# A minibinder on the sheet edge of an LptE family protein

The binder covers an exposed β-strand edge, the adjoining sheet face and part of a nearby helix on its target, an LptE family protein from Phycisphaerae. In the 79-residue starting design, strand 3 pairs with that edge, the following loop covers its end, and helix 2 lies over the sheet. Every complex here is a computed model, and every outcome is predicted from it rather than measured.

Target sequence: MSRLTCLRSMPLLCLAVFLASGCASDPSRGYSMDRPFDSEYRSIAVPIIENDTYFREVGFNLTDALVKEIQSRTPYKVTGEGGADTVLKGRITDVNLRQLSKSRNSGLAEEMMYTVTINWEWTDLATGKPIAARQNFSASAVFMPSRPSSEPIELGRFEVVQQLASDMVDAMRSDW

Starting binder: DHEILPIDSADELLEAIRKRIDRAESVSLIAERGGEQHHIIMAPSLFPSNEDLIRAAKRVYDEESPKYTIFLEVRFKNQ

The two are predicted to dock like this:
Amino acid sequence: MSRLTCLRSMPLLCLAVFLASGCASDPSRGYSMDRPFDSEYRSIAVPIIENDTYFREVGFNLTDALVKEIQSRTPYKVTGEGGADTVLKGRITDVNLRQLSKSRNSGLAEEMMYTVTINWEWTDLATGKPIAARQNFSASAVFMPSRPSSEPIELGRFEVVQQLASDMVDAMRSDW
Amino acid sequence: DHEILPIDSADELLEAIRKRIDRAESVSLIAERGGEQHHIIMAPSLFPSNEDLIRAAKRVYDEESPKYTIFLEVRFKNQ
């Protein structure tokens, strides 16, 4: 009886521990204390981010944003792959633009959401082992379609690319 | 300078945005589950007015909050 009771309470304890662990991943706590970048590495190569989608420029734009973020926020020097300590490789797997709402008065899209999804890996070139990696890593922007020259979709695309670059560099911080 | 606030209801979200939007350079929701986070940007420059932004934020919250824990991130204008 006690062994079966212990077995049944184990899933509940695991669930409770998992829920409590959510507090440890609270982004308000993480954002209030900056973790250092790993000082073991001096350089990083950033090859052009690959793009599986019809949105041709997003890979180039993300690569440029990543290089700028790394240069401004990290101690790592961006170099060519042949001389680098590490490499950051990525592949954009999805770019999605969907209607979030529709105006009842006009029937036109009122709110749109633009989402970019990437798989990426930061690799130690000396060992060949990943330092950090993420699958289905994404950012989105919400905007209202408007005209004509302001082009809020282009501004939304820019914001998503900048956010992805920022989030990827944040994920390069050490765990301590 | 920025803030990240946990949000437990749509009314709390709207109040938090209204309180901060005039000082804000950037507004985002962070959807979190199982240690993974992703940002949903609603920067003021993407909307004709603050009320349009606030309405969009409520719609995103209603869609995402059943699946994720929601945080409001606001980055403030430099002084």
């Amino acid at each position: 009886m006690s062994r079966l009771t212990c077995l049944r309470s184990m899933p509940l304890l695991c669930l409770a521990v998992f829920l409590a662990s959510g507090c440890a991943s609270d982004p308000s706590r993480g954002y209030s204390m900056d973790r250092p970048f790993d000082s073991e590495y001096r350089s990083i190569a950033v090859p052009i981010i690959e793009n599986d989608t019809y949105f041709r420029e997003v890979g180039f734009n993300l690569t440029d944003a990543l290089v700028k973020e790394i240069q401004s926020r990290t101690p790592y020097k961006v170099t060519g792959e042949g001389g680098a300590d590490t490499v950051l490789k990525g592949r954009i797997t999805d770019v999605n633009l969907r209607q979030l709402s529709k105006s009842r008065n006009s029937g036109l899209a009122e709110e749109m959401m633009y989402t970019v999804t990437i798989n990426w890996e930061w690799t130690d070139l000396a060992t060949g082992k990943p330092i950090a990696a993420r699958q289905n890593f994404s950012a989105s922007a919400v905007f209202m379609p408007s005209r004509p020259s302001s082009e809020p979709i282009e501004l939304g695309r820019f914001e998503v690319v900048q956010q992805l670059a920022s989030d990827m560099v944040d994920a390069m911080r050490s765990d301590w | 300078d920025h803030e990240i606030l946990p949000i437990d209801s749509a009314d709390e979200l709207l109040e938090a945005i209204r309180k901060r939007i005039d000082r804000a350079e950037s507004v985002s929701l962070i959807a979190e589950r199982g240690g993974e986070q992703h940002h949903i940007i609603m920067a003021p420059s993407l909307f004709p007015s603050n009320e349009d932004l606030i309405r969009a934020a409520k719609r995103v919250y209603d869609e995402e909050s059943p699946k994720y824990t929601i945080f409001l991130e606001v980055r403030f204008k430099n002084q």

Each mutant is built on and compared with the current lead, the best design so far. All substitutions are in the binder, and target residues are identified as such.

## Helix 2 and the paired strand

What does p.Ala56His do in helix 2?

Prediction: The mutant greatly underperforms the starting design in silico. Ala56 only grazes target Glu111 and Val142, whereas histidine presses against that valine and the binder shifts. Gln37 gains contacts, but Ile40, Asp52 and Arg59 lose their packing on target Ser140, Met144 and Leu100, respectively. The ring probably needs more room than this site offers.

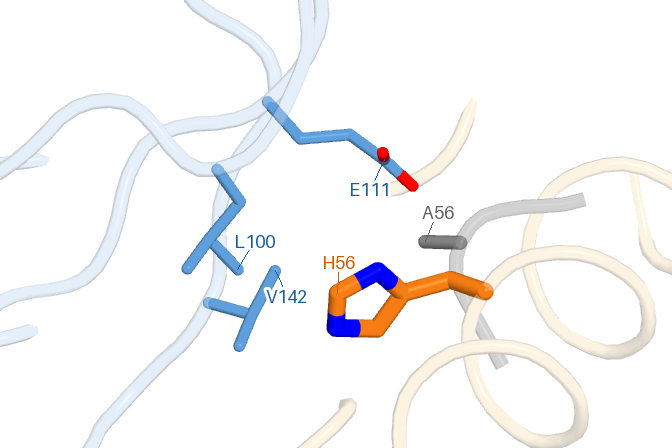
The p.Ala56His site, with the old side chain gray, the new one orange, and target Leu100, Glu111 and Val142 blue. Each close-up shows one of several predicted models, with close polar atoms joined by dashes; the description keeps to bonds found in a majority of the models.

How does p.Glu64Arg, farther along helix 2, fare?

Prediction: It outperforms the starting design in silico and becomes the current lead. Local chemistry does not explain this, since a glutamate that skims target Arg98 gives way to a positive charge beside another. The pose shifts, however: Glu36 meets target Asn136, while Gln37 packs against target Phe137 and pairs its backbone with target Ser138. Longer strand pairing may help, although similar Gln37 contacts do not rescue p.Ala56His.

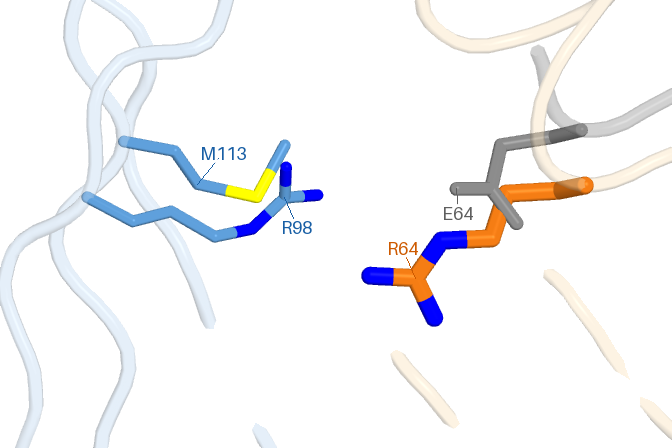
The p.Glu64Arg site with target Arg98 and Met113.

What follows from p.Ile40Glu in strand 3?

Prediction: This mutant underperforms by a wide margin in silico. Ile40 rests against target Ser140, and with glutamate the binder has no reliable placement. A likely cost is partly burying a charge where a hydrophobic, strand-favoring residue sat.

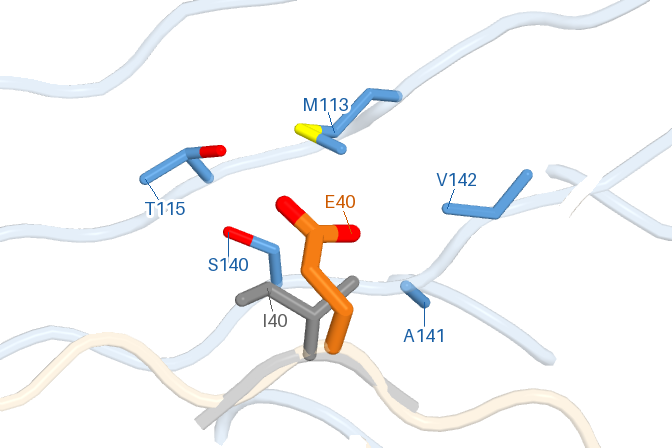
The p.Ile40Glu mutant, overlaid on the earlier pose, with target Met113, Ser140 and Val142.

What happens when p.His39Gln, p.Ser45Trp, p.Arg59Met and p.Arg64Phe are combined?

Prediction: Together they underperform heavily in silico. In strand 3, Gln39 loses histidine's hydrogen bond to target Asp167 and its backbone pairing with target Ser138. In helix 2, Met59 still packs but cannot form arginine's salt bridge to target Glu111, and Phe64 makes only glancing contact. The loop's Trp45 adds packing against target Leu155 and Glu159. The lost polar bonds may outweigh that gain, but no substitution is isolated.

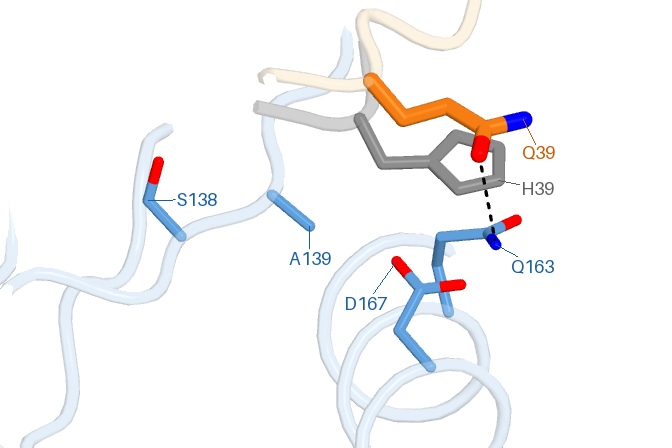
The p.His39Gln site with target Ser138, Gln163 and Asp167.

How does p.Met42Phe, at the end of strand 3, compare?

Prediction: It roughly matches the current lead in silico and is not kept. Both side chains lie against target Val142, suggesting that a flexible chain and an aromatic ring cover this hydrophobic spot similarly well.

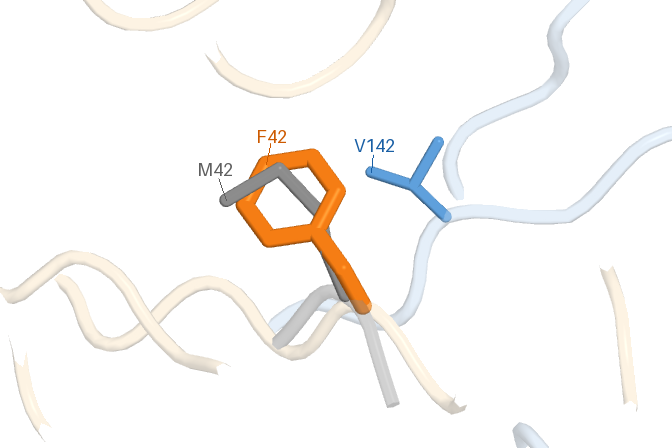
The p.Met42Phe site with target Val142.

## Helix 1, the loop and its flanks

What is the effect of p.Ala10Pro in helix 1?

Prediction: Performance in silico is essentially unchanged, and Ala10 stays. Neither residue makes a lasting contact with the target. Proline often disrupts helices, but appears tolerated here.

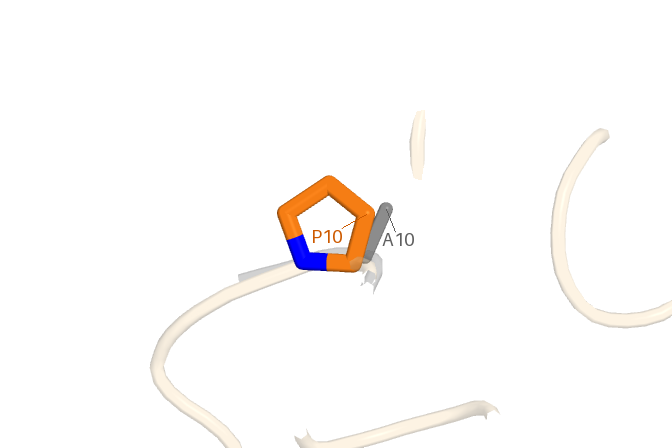
The p.Ala10Pro site, with no target residue near enough to draw.

What does p.Ser45Ala do in the loop?

Prediction: The mutant is about level with the current lead in silico, so Ser45 remains. Serine brushes target Leu155 and Glu159. With alanine, a backbone hydrogen bond forms to target Arg147, and neighboring Leu46 pairs with the backbone of target Met144, without evident benefit.

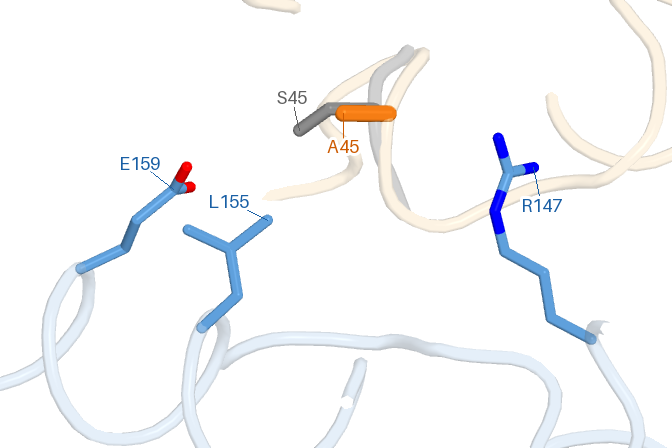
The p.Ser45Ala site with target Arg147, Leu155 and Glu159.

How do p.Glu36Tyr, p.Ile40Leu, p.Pro44Ala and p.Arg59Phe fare together?

Prediction: They underperform severely in silico, leaving the pose uncertain. In the current lead, Glu36 and Ile40 contact target Asn136 and Ser140, Pro44 has no steady partner, and Arg59 forms a salt bridge with target Glu111. Phenylalanine cannot supply that charge, and leucine favors strands less than isoleucine does. Either might contribute.

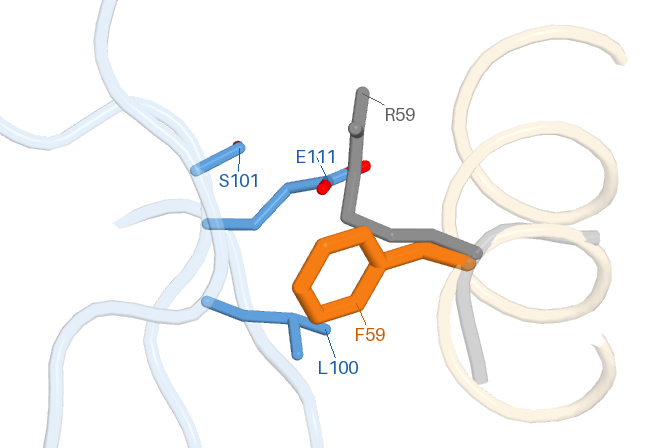
The p.Arg59Phe site, overlaid on the earlier pose, with target Leu100, Ser101 and Glu111.

What comes of p.Glu36Phe, p.Leu46Trp, p.Ala56Asp and p.Arg64Tyr?

Prediction: In silico, the mutant greatly underperforms, and no dependable pose emerges. Leu46 normally nestles against target Phe143, Pro152 and Leu155, where tryptophan may be too bulky. Asp56 would also bring a negative charge near target Glu111. Neither effect can be separated from those of the new rings at positions 36 and 64.

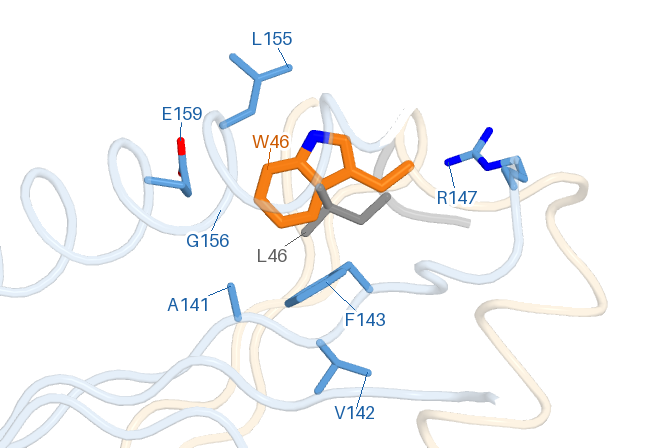
The p.Leu46Trp site with target Phe143, Leu155 and Glu159.

What happens with p.Ile4Lys, p.Met42Phe, p.Leu46Ala and p.Ile54Leu?

Prediction: This mutant outperforms the current lead in silico, and all four substitutions carry forward. Ala46 gives up leucine's contacts with target Pro152 and Leu155, stays against target Phe143, and gains a backbone hydrogen bond with target Met144. Phe42, neutral by itself, still covers target Val142. Positions 4 in strand 1 and 54 in helix 2 have no steady target contact before or after. A smaller residue may help the loop settle, but the credit belongs to the set.

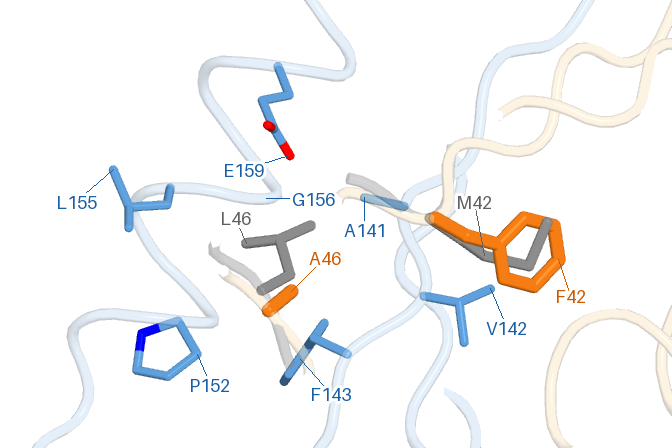
The p.Leu46Ala and p.Met42Phe sites with target Val142, Phe143, Pro152 and Leu155.

## Strand 3 and its neighbors

How does the binder respond to p.Glu3Lys, p.Leu5Tyr, p.Ile41Phe and p.Ala56Glu?

Prediction: It underperforms sharply in silico and cannot be placed with confidence. Positions 3 and 5 in strand 1 have no steady target contacts to lose. Ile41 fits against target Glu159 and Gln163, where a ring might crowd the strand pairing, and Glu56 would add bulk and like charge near target Glu111. Both explanations are tentative.

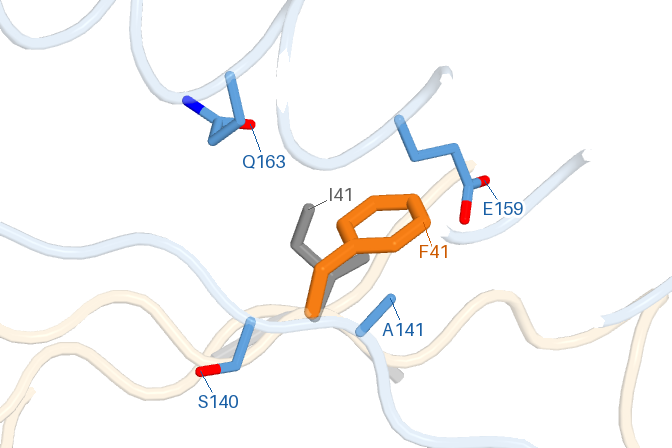
The p.Ile41Phe site, overlaid on the earlier pose, with target Ala141, Glu159 and Gln163.

What do p.His38Ile, p.Ala46Leu, p.Arg55Ala and p.Ala56Gly do together?

Prediction: The combination underperforms by a large margin in silico. Ile38 loses histidine's hydrogen bond to target Ser138, Ala55 loses the salt bridge to target Glu110, and Gln37 lets go of its partners. Leu46 reaches target Leu155 and Gly156 but lacks the backbone bond to target Met144. Gly56 gains a backbone hydrogen bond to target Glu111, though glycine tends to loosen helices. The accumulated polar losses are a plausible cause.

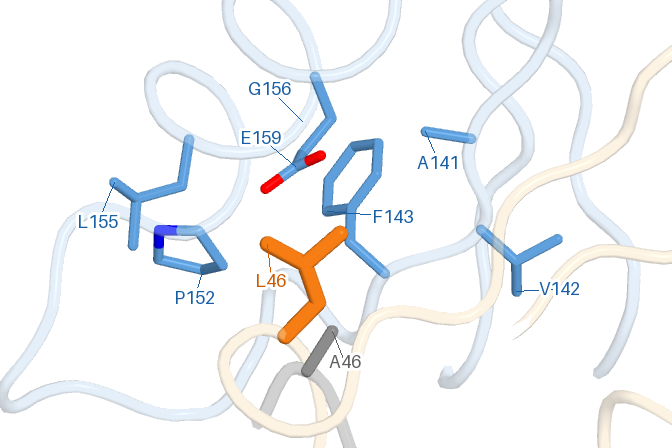
The p.Ala46Leu site with target Phe143, Leu155 and Gly156.

What is the result of p.Gln37Arg, p.Pro48Glu, p.Ala56Asn and p.Arg64Tyr?

Prediction: The mutant underperforms in silico. Arg37 forms a salt bridge with target Asp167, and the loop's Glu48 trades proline's packing on target Met144 for a bridge to target Arg147. Asn56 presses on target Val142, while Tyr64 hardly reaches the target. Elsewhere, His39, Ile41 and Ala46 lose some packing, which the new charge pairs may not repay.

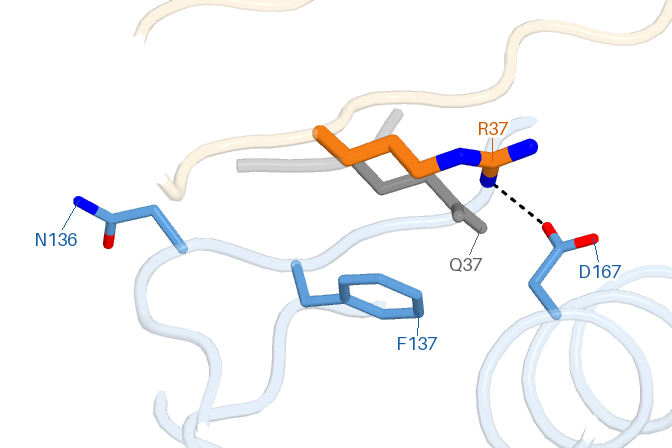
The p.Gln37Arg site with target Asn136, Phe137 and Asp167.

What does p.Ile41Leu do alone?

Prediction: It performs on a par with the current lead in silico and is not adopted. Leucine preserves the backbone bonds to target Ser140 and Val142 and the packing against target Glu159 and Gln163. An aliphatic side chain of this size seems sufficient.

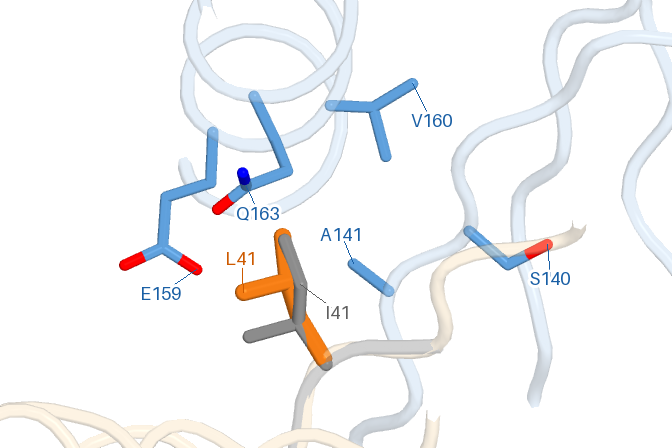
The p.Ile41Leu site with target Ser140, Glu159 and Gln163.

What if p.Ile41Leu comes with p.Ala43Pro, p.Phe47Met and p.Val60Ala?

Prediction: This set greatly underperforms in silico. Leu41 maintains the strand pairing, while in the loop Pro43 meets target Glu159 and Met47 keeps phenylalanine's partners, target Val142 and Met144. In helix 2, Ala60 no longer reaches target Met113, and Glu63 loses its salt bridge to target Arg98. Since p.Ile41Leu alone is neutral, suspicion falls on the others, perhaps through a less well seated helix.

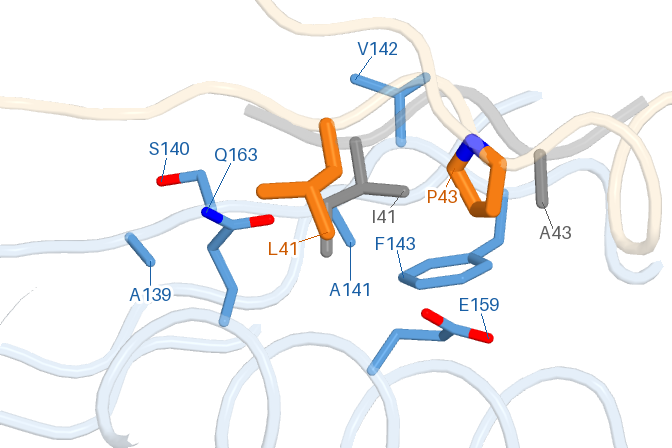
The p.Ile41Leu and p.Ala43Pro sites with target Ser140, Val142, Glu159 and Gln163.

## The loop and strand 1

How does p.Ala46Lys fare in the loop?

Prediction: The result in silico is about even, so Ala46 stays. Lysine exchanges packing on target Phe143 and the backbone bond to target Met144 for a salt bridge with target Glu159. Gain and loss appear to cancel.

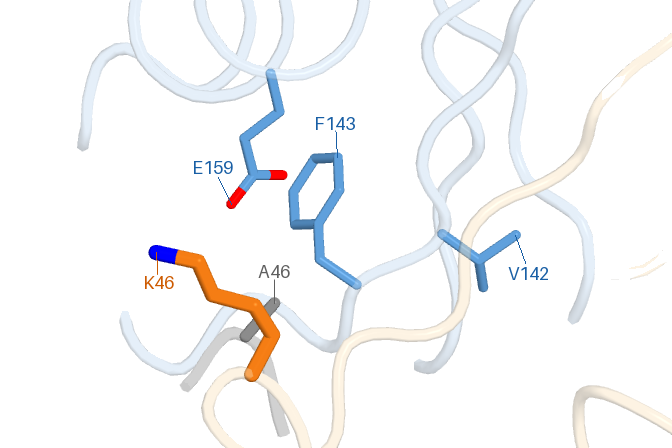
The p.Ala46Lys site with target Val142, Phe143 and Glu159.

What does p.His2Ser do in strand 1?

Prediction: It roughly ties with the current lead in silico and is not retained. Neither side chain engages the target steadily, which fits the lack of effect.

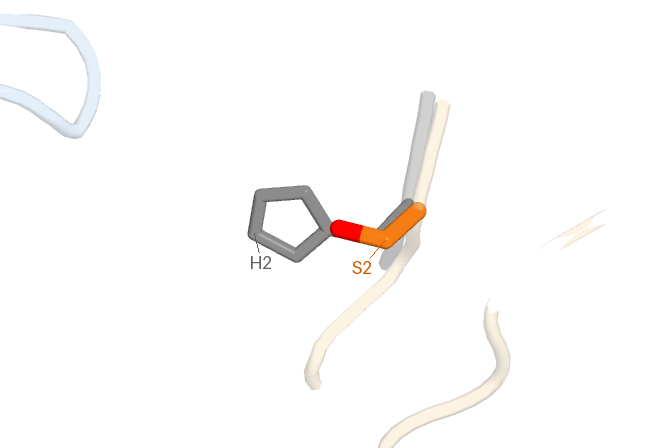
The p.His2Ser site, with no target residue close enough to show.

## The whole interface

The best design carries p.Ile4Lys, p.Met42Phe, p.Leu46Ala, p.Ile54Leu and p.Glu64Arg. It far outperforms the starting design in silico, and its interface is predicted with confidence.

Final binder: DHEKLPIDSADELLEAIRKRIDRAESVSLIAERGGEQHHIIFAPSAFPSNEDLLRAAKRVYDERSPKYTIFLEVRFKNQ

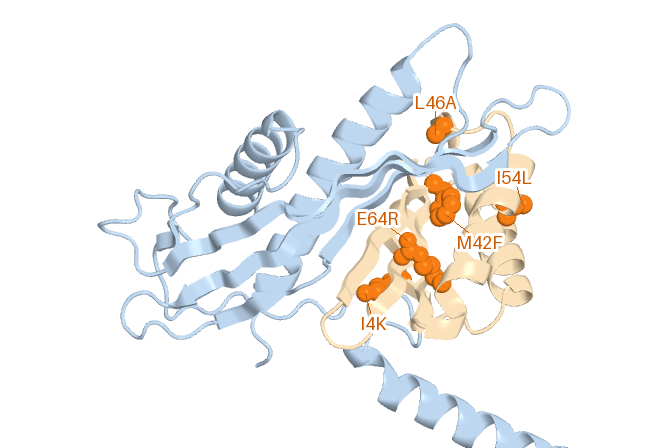
The final complex, with the target pale blue, the binder pale orange, and side chains that differ from the start as orange spheres.

The predictions favor a binder strand whose residues 37, 39 and 41 pair with the backbone of target Ser138, Ser140 and Val142. One end is polar, with Gln37 and His39 hydrogen bonding to target Asp167 and His38 to target Ser138. The other is hydrophobic, with isoleucine at 40, isoleucine or leucine at 41, and methionine or phenylalanine at 42. In the loop, Phe47 and Pro48 cover target Met144, and position 46 accepts alanine or lysine.

On helix 2, they favor alanine at 56 and arginine at 64, although direct contacts do not explain the latter. The best design also keeps Val60 against target Met113 and salt bridges from Arg55, Arg59 and Glu63 to target Glu110, Glu111 and Arg98, none of them tested alone.

The clearest things to avoid are glutamate at 40 and histidine at 56. Combined mutants also caution against other replacements for Ala56, large rings at 41 or 46, and giving up established polar bonds for extra hydrophobic contact.